The target is the Regulatory protein FmdB Zinc ribbon domain-containing protein.

Target sequence: MTTPYHLSYACTECRKSFKRHVNLMEEIPKELSCPDCGKPAINLGRHFKPPKKSDKKQWEKIKFLIDNGFRFQKIRTGSGHHETIPYPETLEEAKEFVEKNKQYAKS

Starting minibinder sequence: MIKLLKKLLKYFKKNHPLIEFIVKNIAKIWKDDYKKLKKFVKILYKAVKKSSSANFIMSYILKNLPDYMVDIIFDLREEYYELKKKQ

Co-folded model of the target and the binder:
């Protein structure tokens, strides 16, 4: 069995994230149970870095993005699919971001 | 370069459907970017020379490719499994 890859799962209820090793030759779970509260923790990929637990506004932004279909997936532009659209820094920017990028939202 | 890519695609079509899907789509994405495609095919060929295991090949290319290529591979993996669910 090959070495699994590391992905971040975020629990917006506990304002924490944890990393899980996953097998890349199998389907990767979109959510796992939060080890602290048992509610769903959402796969936000391999680049996600959680804000401080005390930063409630940043966690509110994260929850808003997730609820609207944005799990920090790369939104690719350009002919090589190499360039990406940056994710918003504030909740107010996230509201505009979701409207502008509706076509890229995931279920 | 194209000859080697076609041979690798034939091999993966028989043996590793997920990897074949990834390689085919990367070839489409970078059909006009020979520098990126050459780098990918070179590392892919090195992996295949070392092992026939799908798990080894995947791990090897993810460890030896630049981060932006790894991100594309993750995106293609998700697409593969979404398409399988619809079939």
């Amino acid at each position: 069995m090959t070495t699994p890859y590391h992905l971040s799962y975020a629990c917006t209820e506990c304002r924490k994230s944890f990393k899980r090793h996953v097998n890349l030759m199998e389907e990767i779970p979109k959510e796992l149970s939060c080890p602290d509260c048992g509610k769903p923790a959402i796969n936000l990929g391999r680049h996600f870095k959680p804000p401080k637990k005390s930063d409630k506004k940043q966690w509110e932004k994260i929850k808003f993005l997730i609820d609207n279909g944005f799990r920090f997936q790369k939104i690719r532009t350009g002919s090589g699919h190499h360039e990406t659209i940056p994710y918003p820094e504030t909740l107010e920017e996230a509201k505009e971001f979701v409207e502008k990028n509706k076509q890229y939202a995931k279920s | 370069m194209i000859k080697l890519l076609k041979k690798l695609l034939k091999y993966f079509k028989k043996n590793h459907p997920l990897i074949e899907f990834i390689v085919k789509n990367i070839a489409k994405i970078w059909k006009d970017d020979y520098k990126k495609l050459k780098k990918f095919v070179k590392i892919l060929y090195k992996a295949v020379k070392k092992s026939s295991s799908a798990n080894f090949i995947m791990s090897y290319i993810l460890k030896n490719l630049p981060d932006y290529m790894v991100d594309i591979i993750f995106d293609l993996r998700e697409e593969y499994y979404e398409l399988k669910k619809k079939q």

Every structure and binding outcome described here is computed rather than measured.

## K36S

Can we make K36S without losing binding? Yes, predicted binding holds about steady. In binder helix 3, lysine and serine alike only graze the target's His82, so the charge seems dispensable. The starting design remains the template, the best design so far, on which each variant is built.

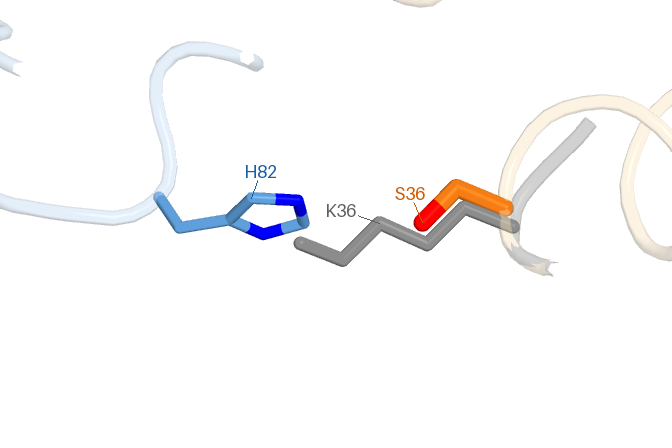
K36S beside target His82, with the old side chain gray, the new one orange and the target blue. Only one of the repeated predictions is pictured each time, with dashes for its possible hydrogen bonds; only those that persist from model to model count as bonds in the text.

## K63D

Should we worry that K63D might wreck binding? No, it is predicted to enhance it. Lys63, in binder helix 4, has no steady partner, whereas aspartate hydrogen-bonds to the target's Thr3. A short hydrogen-bond acceptor appears to suit this spot, and K63D joins the template.

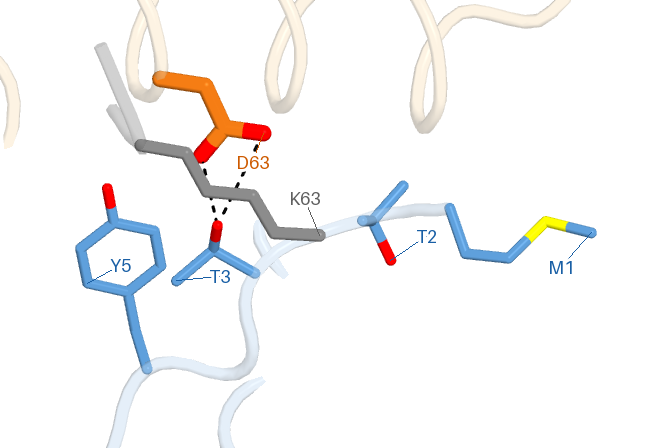
K63D with target Met1, Thr2, Thr3 and Tyr5.

## I26V

How does I26V compare with the template in affinity? It is predicted to fall far short. Neither side chain, in binder helix 2, steadily touches the target, so direct contacts do not explain the drop. Losing a carbon may disturb the binder's own packing.

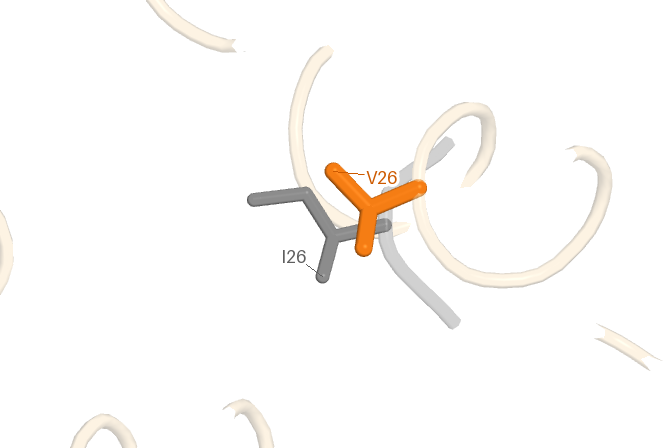
I26V, with no target residue close enough to draw.

## D75E

Could D75E weaken the interaction? Yes, the modelled interaction is weaker. Asp75, in binder helix 5, forms a salt bridge with the target's Arg76. Glutamate keeps it and adds packing there, but binder Tyr68 stops resting against target His82. The extra length may shift the surrounding fit.

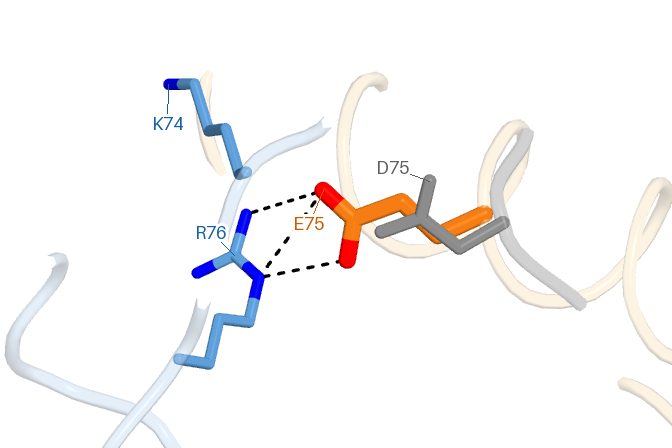
D75E with target Lys74 and Arg76.

## I72S

Can we introduce I72S at no cost to binding? No, binding is expected to drop. Ile72, in binder helix 5, lies against the target's Arg76. Serine instead hydrogen-bonds to target Arg76 and His81, which apparently does not make up for the lost nonpolar packing.

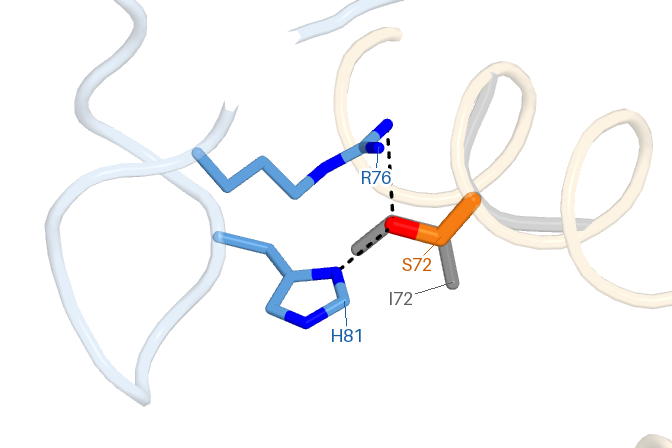
I72S with target Arg76 and His81.

## F74N

Is there reason to fear that F74N harms binding? Yes, predicted binding worsens greatly. From binder helix 5, Phe74 nestles among the target's Tyr5, Leu7, Val22, Leu24, Ile28 and Arg46. With asparagine, the binder cannot be placed reliably, so its contacts are unknown. A small polar amide is probably a poor filler for this largely hydrophobic site.

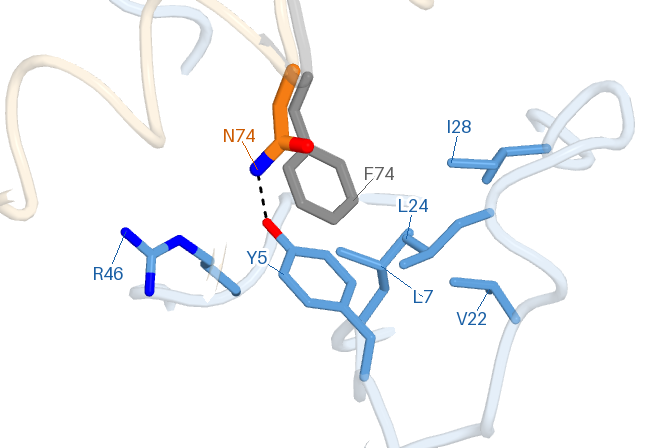
F74N with target Tyr5, Leu7, Val22, Leu24, Ile28 and Arg46.

## D63E

Where does D63E stand against the template? Its computed affinity is far lower. The binder's Asp63 hydrogen-bonds to target Thr3, while glutamate merely brushes target Thr2, Pro4 and Tyr5. The charge is unchanged, which suggests that the placement of the carboxylate matters.

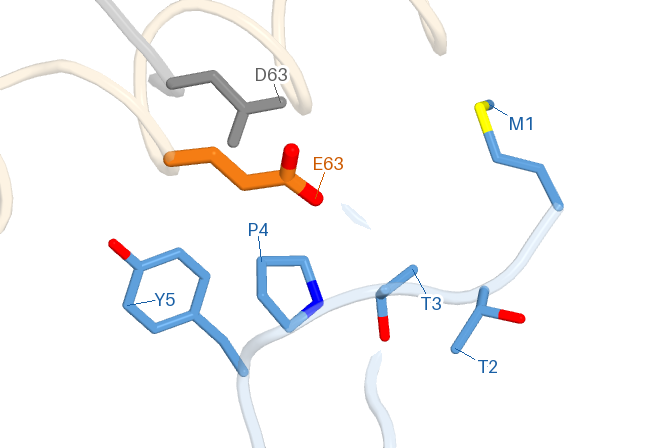
D63E with target residues Met1 through Tyr5.

## M58V

Could M58V loosen the binder's hold? Yes, the predicted loss is large. Met58, in binder helix 4, lies across the target's Leu24 and Met25. Valine reaches only Met25, and binder Phe74 loses contact with target Ile28. The branched side chain seems too short to span this hydrophobic loop.

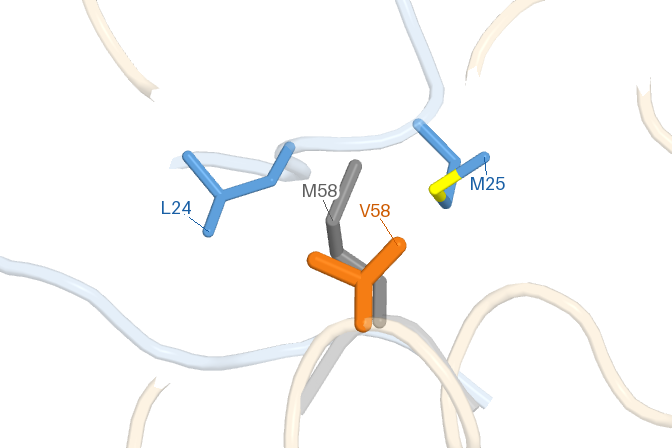
M58V with target Leu24 and Met25.

## D63S

Can we use D63S and keep binding intact? No, predicted binding declines. Serine gives up the binder's hydrogen bond to target Thr3 and only skims target Pro4 and Tyr5. Being short and polar is apparently not enough: of the residues tried here, only aspartate makes that bond.

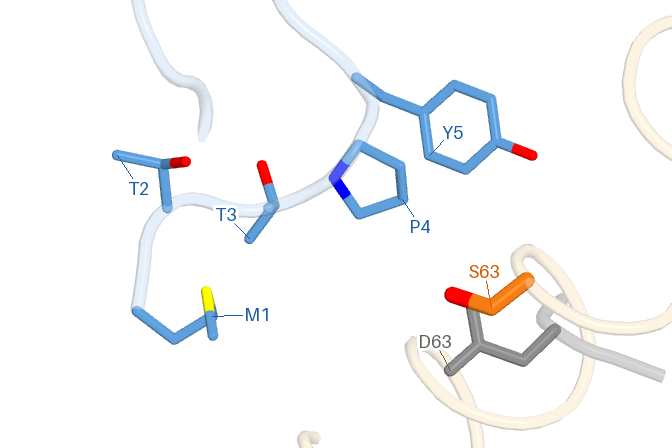
D63S with target residues Met1 through Tyr5.

## A54Q

Should A54Q make us uneasy about binding? Yes, binding is predicted to become much worse. In binder helix 4, both alanine and glutamine touch the target's Met25. With glutamine, however, binder Met58 loses target Leu24 and binder Phe74 loses target Ile28, suggesting that the added bulk pries the surfaces apart.

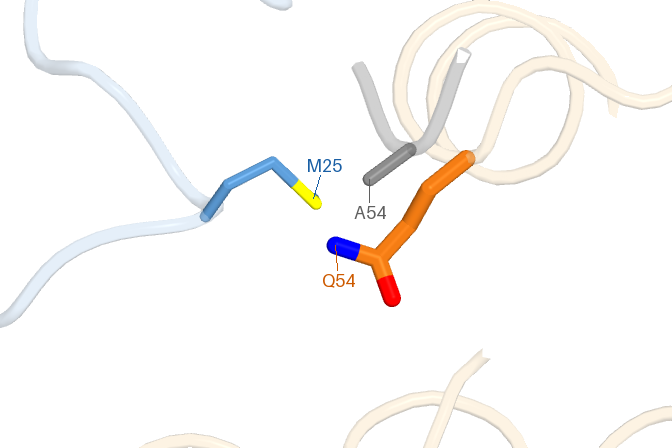
A54Q with target Met25.

## Y81H

How does Y81H measure up to the template? It falls short in predicted affinity. Tyr81, in binder helix 5, hydrogen-bonds to the backbone of target Met25 and leans on target Glu26 and Glu27. Histidine loses the bond and hardly meets the glutamates, probably for lack of reach.

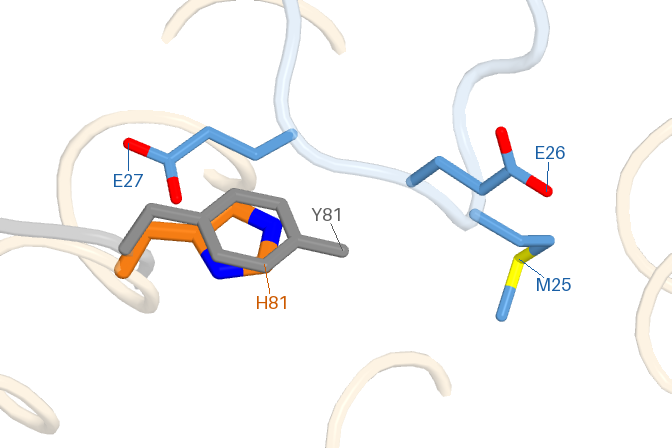
Y81H with target Met25, Glu26 and Glu27.

## M58Y

Might M58Y weaken the interaction? Yes, modelled binding falls sharply. Like the binder's Met58, tyrosine contacts target Leu24 and Met25, so the contacts offer no clear explanation. A rigid ring may fit less comfortably than a flexible chain.

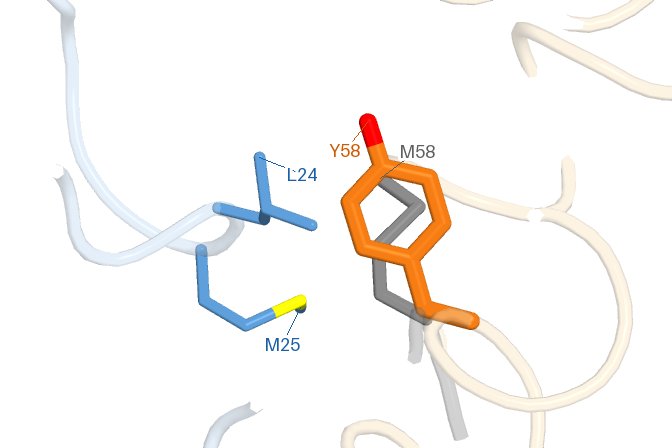
M58Y with target Leu24 and Met25.

## E82W

Can we make E82W without sacrificing binding? No, binding is expected to decrease. Glu82, in binder helix 5, pairs with the target's Lys30 while sitting near the like charge of target Glu27. Tryptophan makes no lasting contact, so the salt bridge seems worth more than relief from that repulsion.

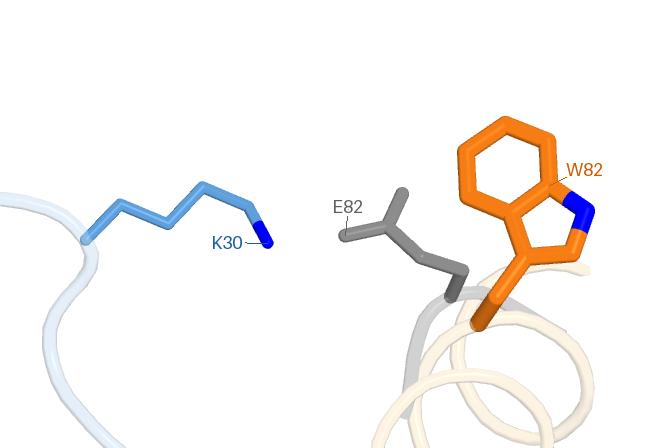
E82W with target Lys30.

## D75N

Should we be concerned about D75N? Yes, predicted binding deteriorates badly. Neutral asparagine loses the salt bridge to target Arg76 and only grazes target Gln73, Lys74 and Lys106. Binder Asp71 picks up Arg76 without rescuing the variant. Together with D75E, this suggests that both charge and length matter.

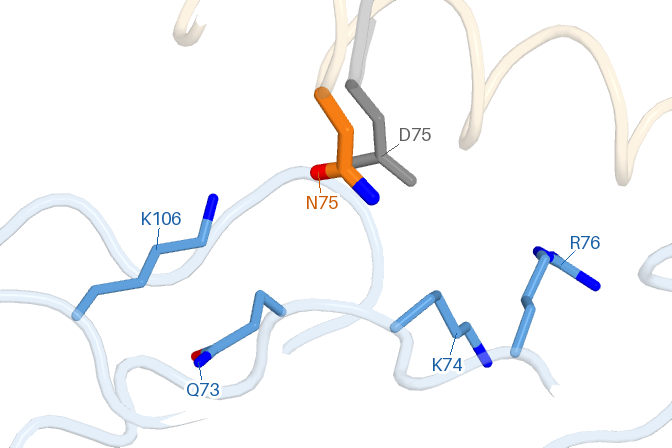
D75N with target Gln73, Lys74, Arg76 and Lys106.

## R77A

How does R77A compare with the template? It is predicted to bind better. Arg77, in binder helix 5, hydrogen-bonds to the backbone of target Leu24 and Glu26 and presses against target Leu24 and Ile28. Alanine scarcely reaches Leu24, while binder Asp67 regains a backbone hydrogen bond with target Arg46.

These contacts do not readily explain the gain, since that bond also returns in poorer variants. Perhaps confining a long, charged arginine costs more than its contacts repay. R77A joins K63D in the template.

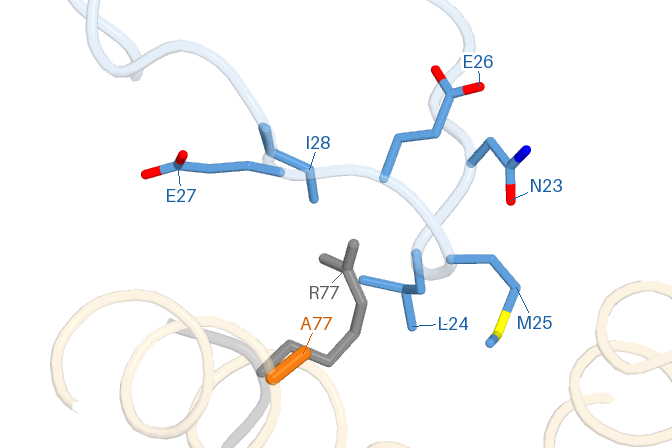
R77A with target residues Asn23 through Ile28.

## E78W

Could E78W undermine binding? Yes, the computed loss is severe. Glu78, in binder helix 5, forms a salt bridge with the target's Lys106. Tryptophan trades it for packing against target Ile28, Lys30 and Arg71, and binder Phe74 loses Ile28. The ring may crowd its neighbor as well as removing a useful charge.

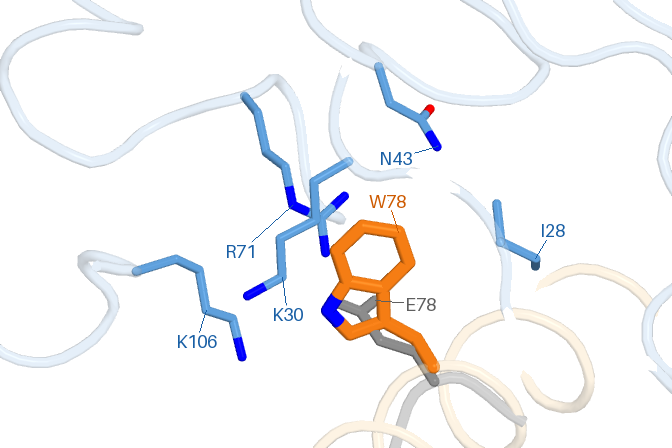
E78W with target Ile28, Lys30, Asn43, Arg71 and Lys106.

## N55T

Can we adopt N55T without losing affinity? No, predicted affinity drops. In binder helix 4, both residues make only glancing contact with target Asn23 and Met25, which leaves the result unexplained. Threonine's branching near the backbone may suit the helix poorly.

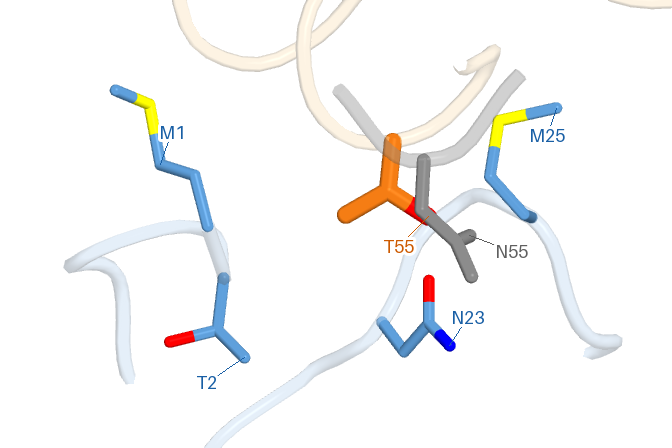
N55T with target Met1, Thr2, Asn23 and Met25.

## K85R

Need we worry about K85R? Yes, binding is predicted to worsen. Lys85, in binder helix 5, forms a salt bridge with the target's Glu27. Arginine preserves it but brings its positive charge close to target Lys30, and that repulsion is a plausible cause.

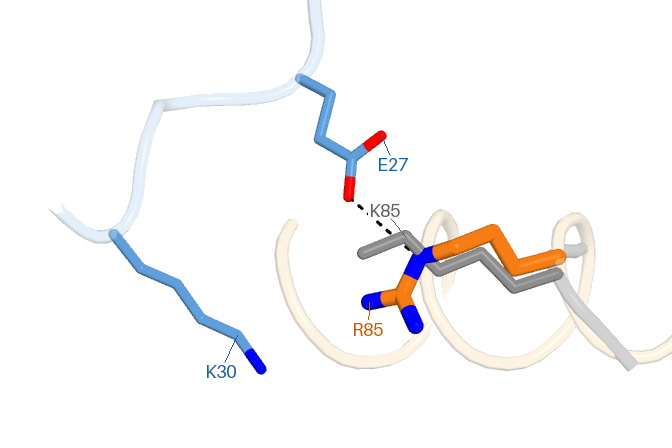
K85R with target Glu27 and Lys30.

## N55S

How does N55S fare beside the template? The two match closely in predicted affinity. The binder's Asn55 brushes target Asn23 and Met25, serine brushes only Met25, and binder Ile19 stops packing against Met25. Given N55T, this position seems to prefer a side chain without branching near the backbone. The template keeps Asn55.

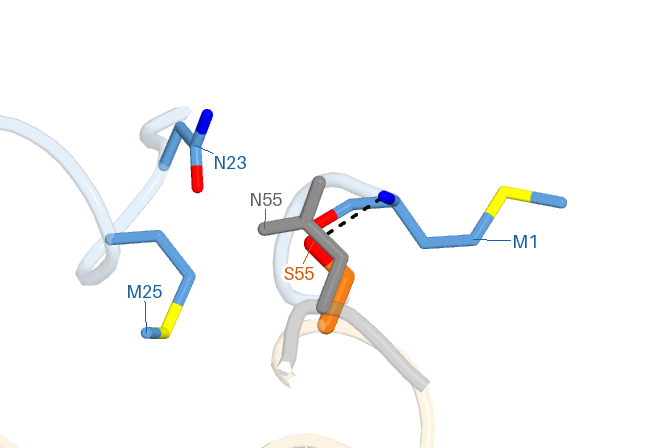
N55S with target Met1, Asn23 and Met25.

## What the target asks of a binder

The best design carries K63D+R77A. It is predicted to bind far better than the starting design, and its interface is modelled with confidence.

Final sequence: MIKLLKKLLKYFKKNHPLIEFIVKNIAKIWKDDYKKLKKFVKILYKAVKKSSSANFIMSYILDNLPDYMVDIIFDLAEEYYELKKKQ

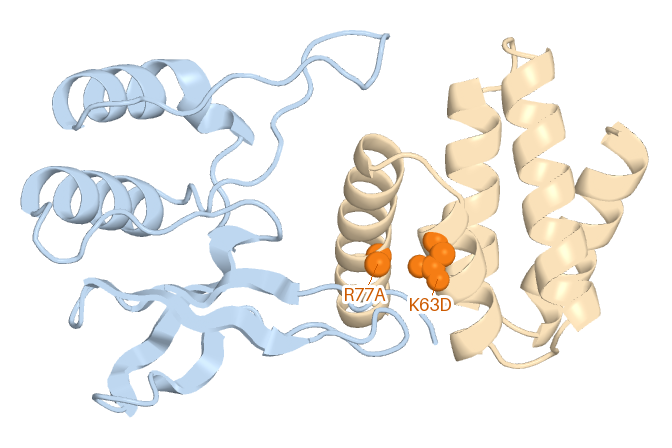
The final complex, with the target pale blue, the binder pale orange and the K63D+R77A side chains as orange spheres.

The predictions favor a closely fitted hydrophobic center on binder helices 4 and 5. It needs aromatic Phe74 in the site around target Tyr5 and Leu24, flexible Met58 across target Leu24 and Met25, and small Ala54 beside target Met25. Farther out, the binder does best with nonpolar Ile72 against target Arg76 and with Tyr81 reaching the target's loop backbone.

Around this center, the predictions favor charged side chains of the appropriate length. Binder Asp63 hydrogen-bonds to target Thr3, while binder Asp75, Glu78, Glu82 and Lys85 pair with target Arg76, Lys106, Lys30 and Glu27, respectively. Binder Asp67 and Asp71 also pair with target Arg46, although no variant tests them.

On the binder, the predictions prefer alanine to arginine at position 77 and tolerate serine at 36 or 55. They argue against trimming Ile26, adding bulk at 54, placing threonine at 55, lengthening the aspartates at 63 and 75, using arginine at 85, or exchanging salt bridges for tryptophan.